A minibinder for a Pseudomonas phage Gp27 family protein

The starting design is a 93-residue minibinder that lays its long first helix across a largely helical surface of the target, a Gp27 family phage protein from Pseudomonas. Every structure and change in binding described here is computed, not measured.

Target sequence, possibly one domain of the protein: MSGLSKLYTLPESVRVDLHRRYLEQQHLTINDHLRWVVEQGYAVSRSSLQRYLAANKEEMVAAKVDQEMTKQCKEATRLRCLELAAQYYRGNDQAELLSLAERFLGWIQSAEPSRALVA

Starting design: MSEMEELLEHVHKKVILFLGILAAKPAAKLVRKNGTSDRFKRRHFRDIARAIKRRTGMPVKPSFDGDIARIEVLIEFKGKTRREIYEFNIANN

Folding the sequences together gives this model.
């Protein structure tokens, strides 16, 4: 009970912003982050903040990776479909190439989850 | 019609592979920048490889050589097998 960090009780938006700052602004010290938390209206000790950040660092990194994957997924999929269409298309008509790419994209969007059981 | 369906399934697998590898690149950068543990680094790359294998059915093998993480994939299409290897630098900065 008394071992719970007050940082777990911060509003989620403040915690998310703290995590983003910690991962993205590597030049900032613990005191810089502490000052920012105080500026948001919350009283925490330096040692509590330091322990919280250290204890949660690996999960923060994992979440950031997931976020980056989600952000890039739609555009990256369209680009990859175009690249694959260019690899397999044998003609020289750009409209046909783009149509093949759209067919690949449509298939992928309709095939989630996998249709491996249907032959 | 069967040939087109085979192509579409192959394309689907390659897109999933591409997205997994695309995710692994910024993951390696974040891992290096944040000085994460060797245990976390290896778990993270094994999880990516497992996700690609689960979603595609392709053989995927993660491996580690010092500060290099590798993801090996065997891709089969129309009776031909191609081995692709993706390497990532995971040394701490």
């Amino acid at each position: 009970m008394s071992g719970l960090s007050k940082l777990y009780t911060l509003p989620e938006s403040v915690r998310v912003d703290l995590h983003r700052r910690y991962l993205e602004q590597q030049h900032l010290t613990i005191n810089d982050h502490l000052r920012w938390v105080v500026e948001q209206g919350y009283a925490v000790s330096r040692s509590s903040l330091q322990r919280y950040l250290a204890a949660n660092k690996e999960e923060m990194v994992a979440a950031k990776v997931d976020q980056e994957m989600t952000k890039q997924c739609k555009e990256a999929t369209r680009l990859r479909c175009l690249e694959l269409a260019a690899q397999y298309y044998r003609g020289n008509d750009q409209a046909e190439l783009l149509s093949l790419a759209e067919r690949f994209l449509g298939w992928i969007q309709s095939a989630e989850p996998s249709r491996a059981l249907v032959a | 019609m069967s040939e087109m369906e085979e192509l579409l399934e192959h394309v689907h697998k390659k897109v999933i592979l591409f997205l997994g590898i695309l995710a692994a690149k910024p993951a390696a950068k974040l891992v290096r920048k944040n000085g994460t543990s060797d245990r976390f680094k290896r778990r993270h790359f094994r999880d990516i490889a497992r996700a690609i294998k689960r979603r595609t059915g392709m053989p995927v093998k993660p491996s580690f050589d010092g500060d290099i993480a590798r993801i090996e994939v065997l891709i089969e299409f129309k009776g031909k097998t191609r081995r692709e290897i993706y390497e990532f630098n995971i040394a701490n900065n």

Early in the binder's first helix, Leu7, Leu8, Val11 and Val15 cover a hydrophobic patch formed by target Leu84, Tyr88, Phe104, Trp107 and Ile108. The middle of the helix passes target Arg80, Ala76 and Met69, and its far end reaches target Val65 and Val61. The following loop meets target Glu58, and the binder's second helix contributes Phe40 and Arg55. Each design below is made from the incumbent, the best design so far, and compared with it. All substitutions are in the binder.

1. S37Y replaces a loop serine that hydrogen-bonds to target Glu58 through both backbone and side chain. The design is predicted to bind more weakly, and the start remains the incumbent. No reliable pose emerges, but tyrosine probably holds its hydroxyl too far from the backbone to reproduce serine's hold on the carboxylate.

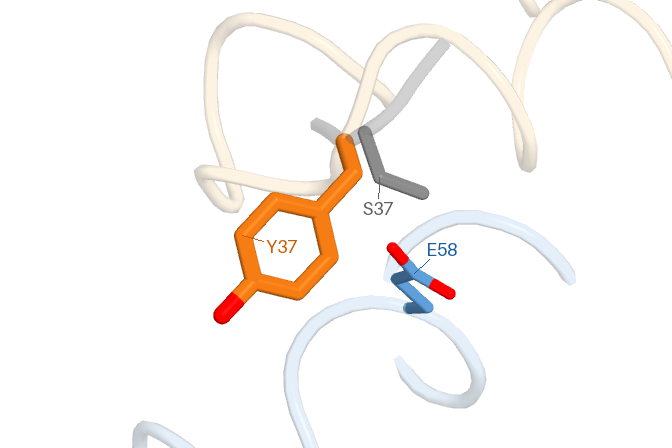
S37Y beside target Glu58, laid onto the earlier design's pose, with the old side chain gray, the new one orange and target residues blue. These views use one predicted model apiece and draw its polar contacts as dashes; the text counts only contacts that most of the models share.

2. M4Y puts a ring near the beginning of the first helix, where methionine rests against target Arg103. The substitution is computed to be unfavorable and is dropped. The binder's placement is uncertain, so contacts offer no explanation.

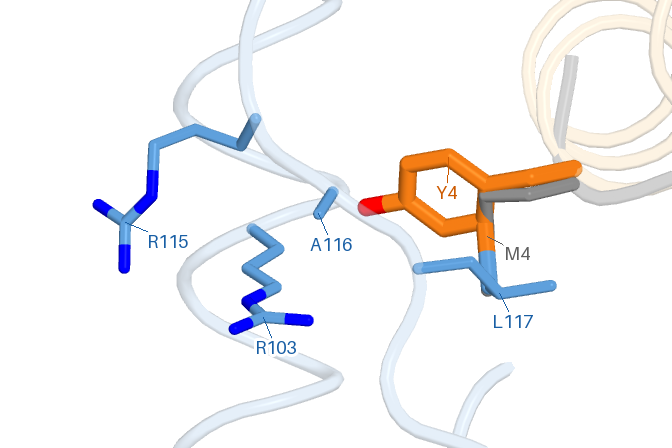
M4Y with target Arg103, Arg115, Ala116 and Leu117.

3. F40R changes a second-helix phenylalanine that lies against target Glu58 and Val61. Weaker binding is predicted, and the incumbent stands. The complex is not confidently modelled. Although arginine could in principle pair with the glutamate, it may be a poor replacement for a nonpolar ring beside the valine.

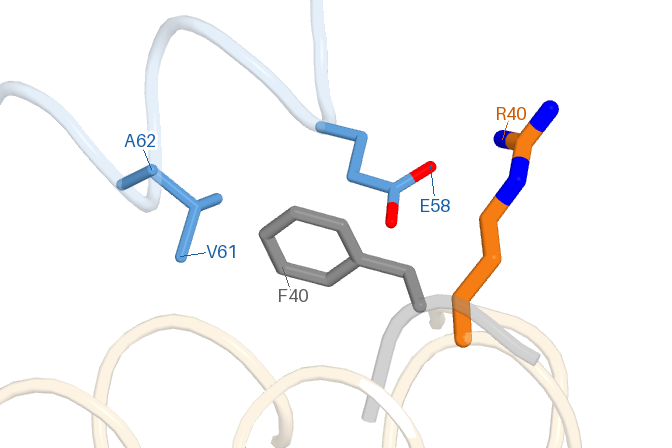
F40R with target Glu58, Val61 and Ala62.

4. L7V shortens a first-helix leucine that touches target Tyr88 and Phe104. This design is predicted to bind more weakly and is set aside. Its pose is unresolved, but valine plausibly falls short of the two rings, and its β-branched shape is less suited to a helix.

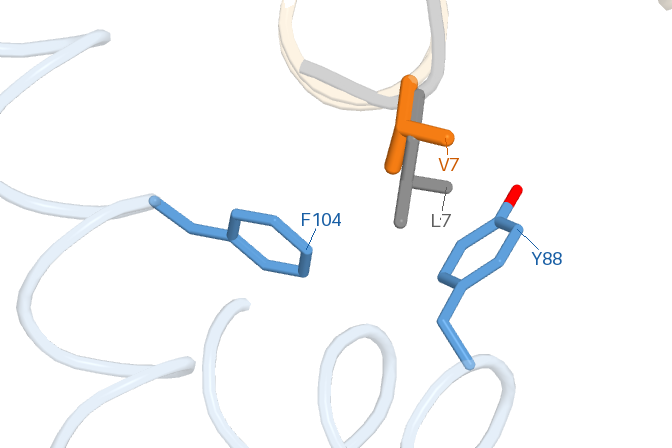
L7V with target Tyr88 and Phe104.

5. L8W and L19D alter two first-helix leucines. Leu8 contacts target Phe104 and Trp107, with a backbone hydrogen bond to the latter, while Leu19 touches target Cys73. The pair is computed to be unfavorable and is not kept. No dependable pose is available. Crowding by tryptophan or the cost of burying aspartate could each be responsible.

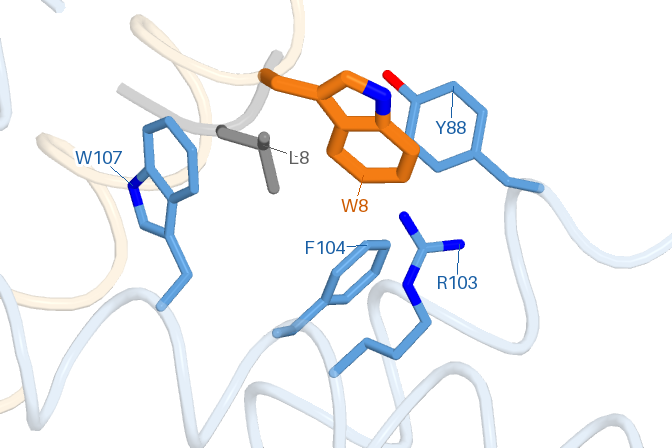
L8W with target Tyr88, Arg103, Phe104 and Trp107.

6. F18L removes a mid-helix ring that rests on target Ala76 and Arg80. The prediction is for weaker binding, so phenylalanine stays. The new contacts are uncertain, but leucine may cover the alanine and the long arginine side chain less fully than a flat ring does.

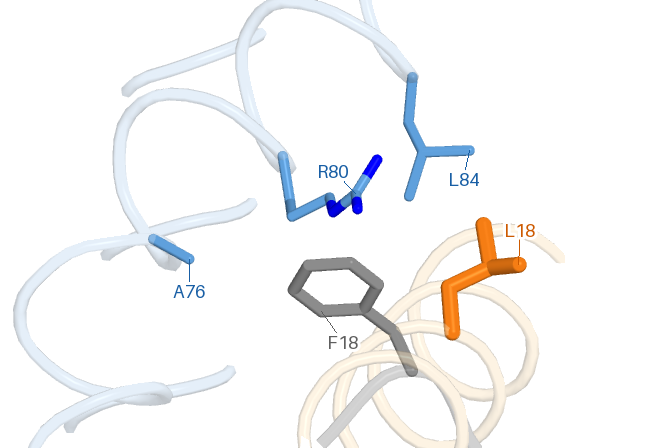
F18L with target Ala76, Arg80 and Leu84.

7. V11A and L22M come together in the first helix. Val11 sits against target Leu84 and Phe104, whereas Leu22 only grazes target Gln72 and Ala76. The combination is computed to be unfavorable, leaving the incumbent in place. The binder cannot be positioned with confidence. Alanine may leave a gap in the hydrophobic patch, though its effect cannot be separated from that of methionine.

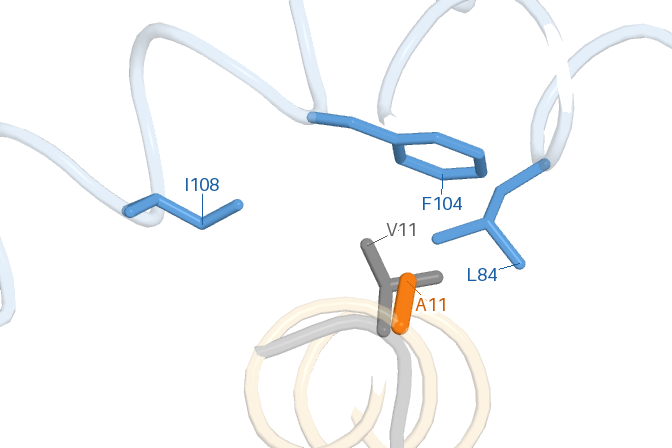
V11A laid onto the earlier design's pose, with target Leu84, Phe104 and Ile108.

8. K14E reverses the charge of a first-helix lysine that touches target Leu84 and lies near target Arg80. The design is predicted to bind more tightly and becomes the incumbent. Glu14 keeps the leucine contact and forms a salt bridge with the arginine, so the gain probably comes from turning repulsion into attraction. It appears even though binder His10 no longer rests on target Tyr88 and binder Arg82 now brings its own positive charge near target Arg80.

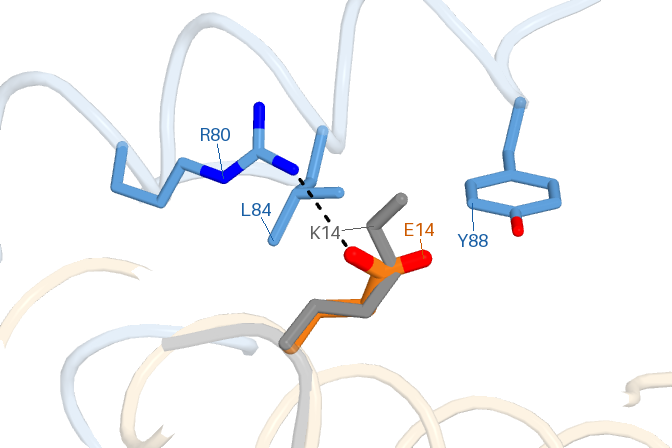
K14E with target Arg80, Leu84 and Tyr88.

9. V11L enlarges the valine seated against target Leu84 and Phe104. The substitution is computed to be strongly unfavorable and is discarded. No trustworthy pose results. Taken with the alanine in design 7, this suggests a closely fitted site where size and shape matter as well as hydrophobicity.

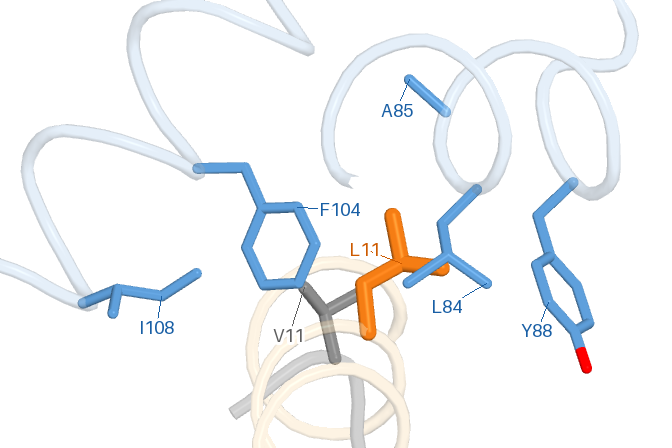
V11L with target Leu84, Ala85, Tyr88, Phe104 and Ile108.

10. M4Y again replaces the methionine on target Arg103, now in a binder carrying Glu14. Predicted binding is essentially unchanged, and methionine is retained. Tyr4 hydrogen-bonds to the arginine, apparently an even trade for the former nonpolar contact. The contrast with design 2 shows that a substitution's computed effect can depend on the rest of the sequence.

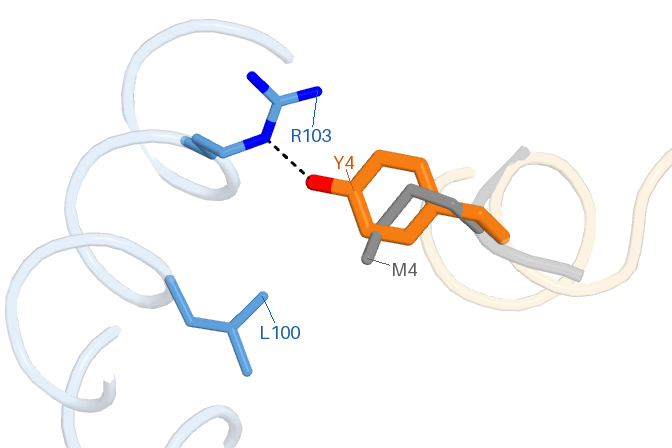
M4Y with target Leu100 and Arg103.

11. L7S and G20N introduce two polar side chains into the first helix. Leu7 lies against target Tyr88 and Phe104, and Gly20 has no consistent partner. The design is predicted to bind far more weakly, and neither substitution is kept. Its pose is uncertain. Loss of nonpolar contact with the two rings would agree with design 4, but asparagine may also contribute.

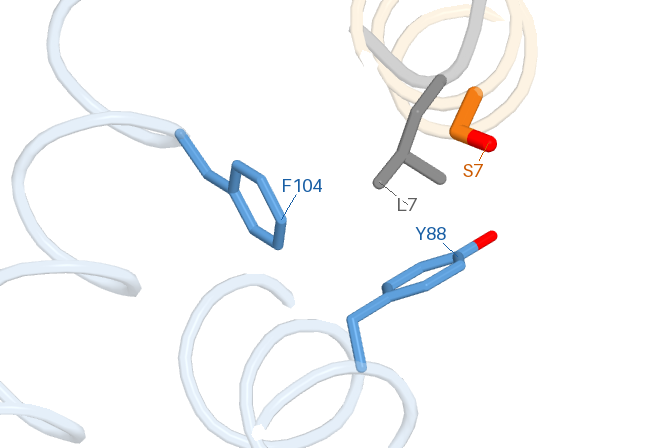
L7S with target Tyr88 and Phe104.

12. F18Y adds a hydroxyl to the ring on target Ala76 and Arg80, while P26I replaces a first-helix proline touching target Glu68. Together they are computed to be strongly favorable, and both enter the incumbent. Tyr18 keeps the ring's contacts, and Ile26 reaches target Met69 and Gln72 as well as Glu68. The pose shifts: binder Val15 gains target Thr77, and binder Leu19 gains target Leu117 and Val118, while binder Ala27 and Asn34 lose target Val65 and Lys57, respectively. Replacing proline may both regularize the helix and add nonpolar surface, but neither substitution is tested alone.

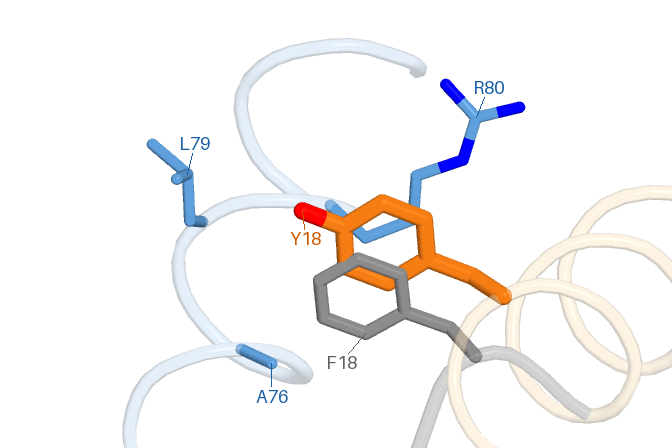
F18Y with target Ala76, Leu79 and Arg80.

13. F40Q puts an amide in place of the second-helix ring, which in the incumbent's pose lies against target Gln26 and Lys57. Binding is predicted to weaken, so Phe40 stays. Gln40 finds no lasting contact with the target, which suggests that a flexible polar side chain cannot supply the ring's broad contact surface.

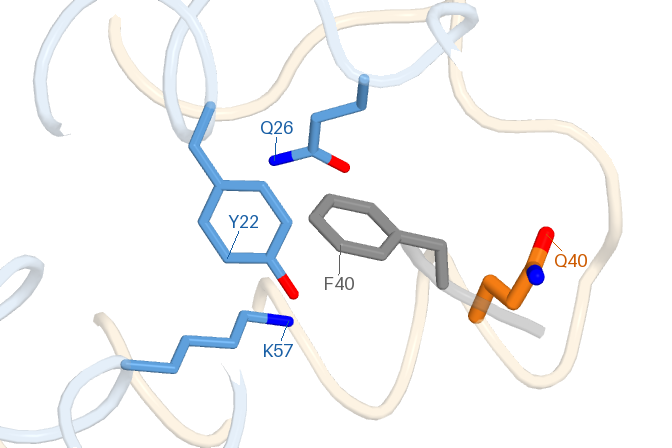
F40Q with target Tyr22, Gln26 and Lys57.

14. A23P places proline in the first helix, where alanine touches target Met69. The computed effect is about neutral, and the incumbent holds. Pro23 keeps that contact in a shifted pose. Binder Leu22, Ile26 and Leu30 gain contacts while binder Val11, Val15 and Leu19 lose some, perhaps in balance. Proline's usual cost in a helix is not evident in the net result.

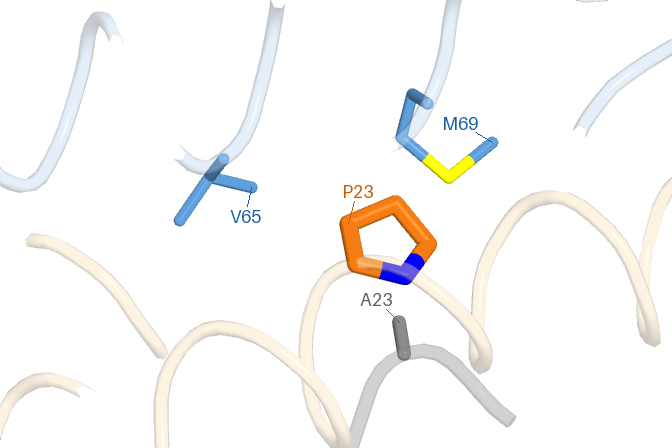
A23P with target Val65 and Met69.

15. A23V enlarges the alanine on target Met69, and F40Y adds a hydroxyl to the ring on target Gln26 and Lys57. Much weaker binding is predicted, and both are dropped. Val23 still touches the methionine, but Tyr40 has no steady partner, and contacts with target Glu68, Thr77 and Val118 are lost elsewhere. Disengagement at position 40 would fit design 13, although a β-branched valine in the helix may share the cost.

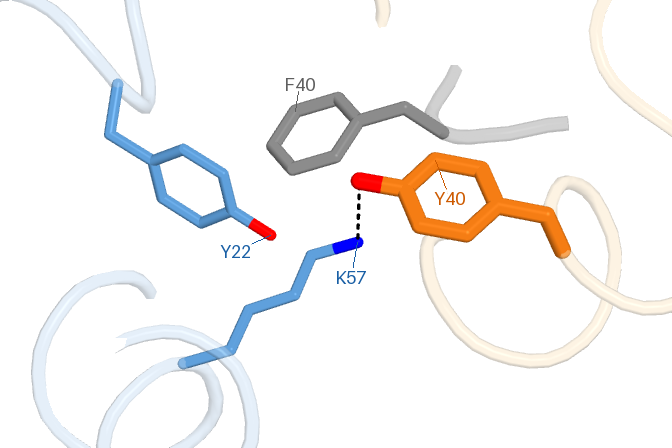
F40Y with target Tyr22 and Lys57, the old binder laid onto the new pose.

16. I52V trims a second-helix isoleucine that only brushes target Val65. It is computed to be unfavorable and is not carried forward. Val52 actually makes clearer contact with that residue, but binder Val15 loses target Thr77, and binder Arg55 loses a hydrogen bond to target Thr70. The cost may be indirect, arising from how the binder's helices settle.

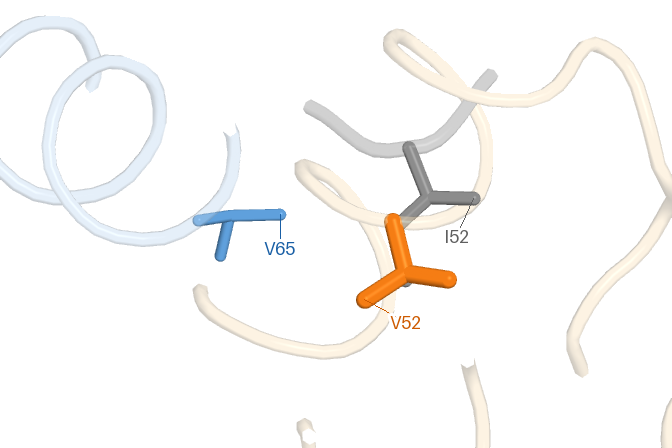
I52V with target Val65.

17. A23K puts a long, charged side chain in place of the alanine on target Met69. Tighter binding is predicted, making this design the incumbent. Lys23 lies along target Val65 and Met69 and forms a salt bridge with target Asp66. As the pose shifts, binder Ile26 and Ala27 gain target Val65, binder Leu22 trades target Gln72 for Met69, and contacts with target Thr77 and Val118 lapse. Lysine probably suits the site because its hydrocarbon stem covers nonpolar surface while its tip reaches the acid.

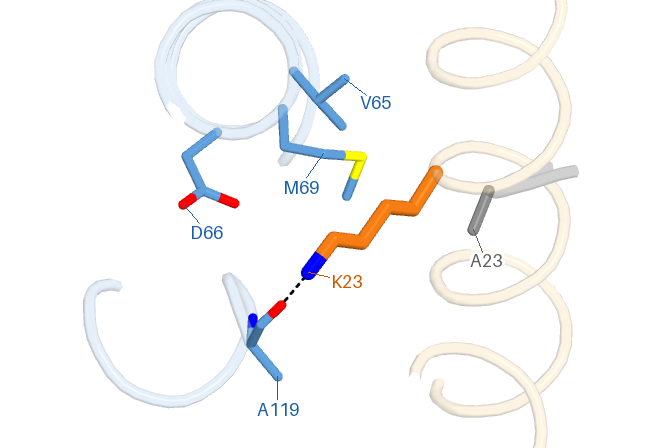
A23K with target Val65, Asp66, Met69 and Ala119.

18. L7Y exchanges the leucine on target Tyr88 and Phe104 for an aromatic residue. The design is predicted to bind about as well as the incumbent, which is retained. Tyr7 keeps both contacts, touches target Leu84 and hydrogen-bonds to its backbone. Binder Val11 gains target Ile108, and target Tyr88 gains binder Met4 but loses binder Phe77. The site seems to accommodate a larger residue without rewarding it.

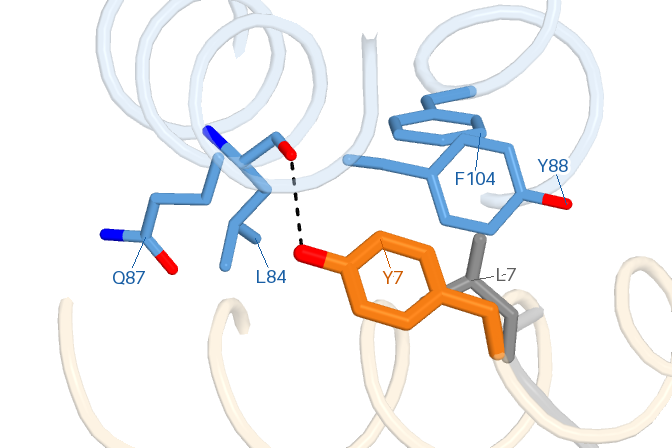
L7Y with target Leu84, Gln87, Tyr88 and Phe104.

19. H12R and L30W change well-separated parts of the first helix, where His12 touches target Ile108 and Leu30 touches target Lys64 and Val65. Computed binding hardly changes, and neither is adopted. Arg12 leaves the isoleucine for a salt bridge with target Glu112, which binder Ile16 also contacts. Trp30 keeps leucine's partners and adds target Leu23, Glu24 and Glu68, hydrogen-bonding to the last. The added contacts do not explain the flat result, though the cost of removing water from polar groups may offset them.

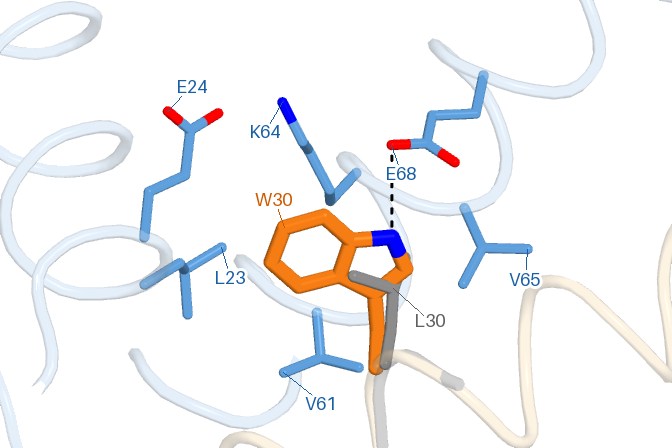
L30W with target Leu23, Glu24, Val61, Lys64, Val65 and Glu68.

The best of the series is design 17, which carries K14E, F18Y, A23K and P26I. It is predicted to bind far more tightly than the start, and its interface is modelled with confidence.

Final design: MSEMEELLEHVHKEVILYLGILKAKIAAKLVRKNGTSDRFKRRHFRDIARAIKRRTGMPVKPSFDGDIARIEVLIEFKGKTRREIYEFNIANN

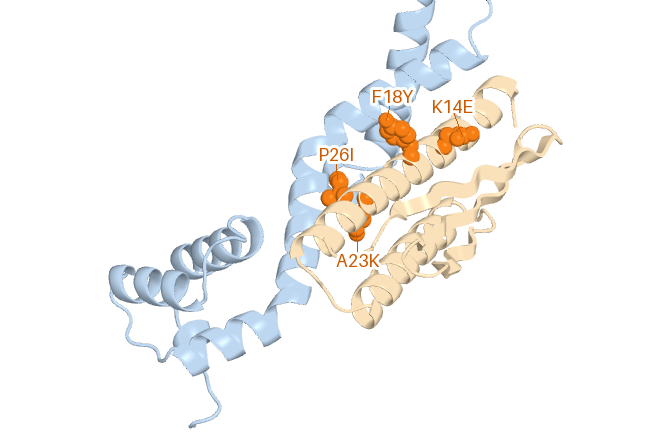
The whole final complex, with the target pale blue, the binder pale orange and the side chains that differ from the start as orange spheres.

Against this target, the predictions favor a long helix with a closely fitted hydrophobic face. Binder Leu7, Leu8, Val11 and Val15 cover the patch around target Phe104. Position 7 accepts leucine or tyrosine, and position 11 does best with valine. Further along, the favored binder has an aromatic ring at 18 and isoleucine at 26, with Tyr18 and Ile26 supported only as a pair. Charges are favored where they complement the target and also make nonpolar contact: Glu14 opposite target Arg80, and Lys23 opposite target Asp66. Beyond the helix, binder Ser37 supplies a short hydrogen-bonding side chain for target Glu58, and binder Phe40 a nonpolar ring beside target Val61.

The predictions argue against lysine at binder position 14, smaller side chains at 7, 18 or 52, leucine at 11, tyrosine at 37 and polar replacements at 40. Tryptophan at 8 and aspartate at 19 are disfavored in combination. Larger residues that add hydrogen bonds or salt bridges at 4, 7, 12 and 30 bring no computed gain, so added contacts alone are no reason to expect tighter binding.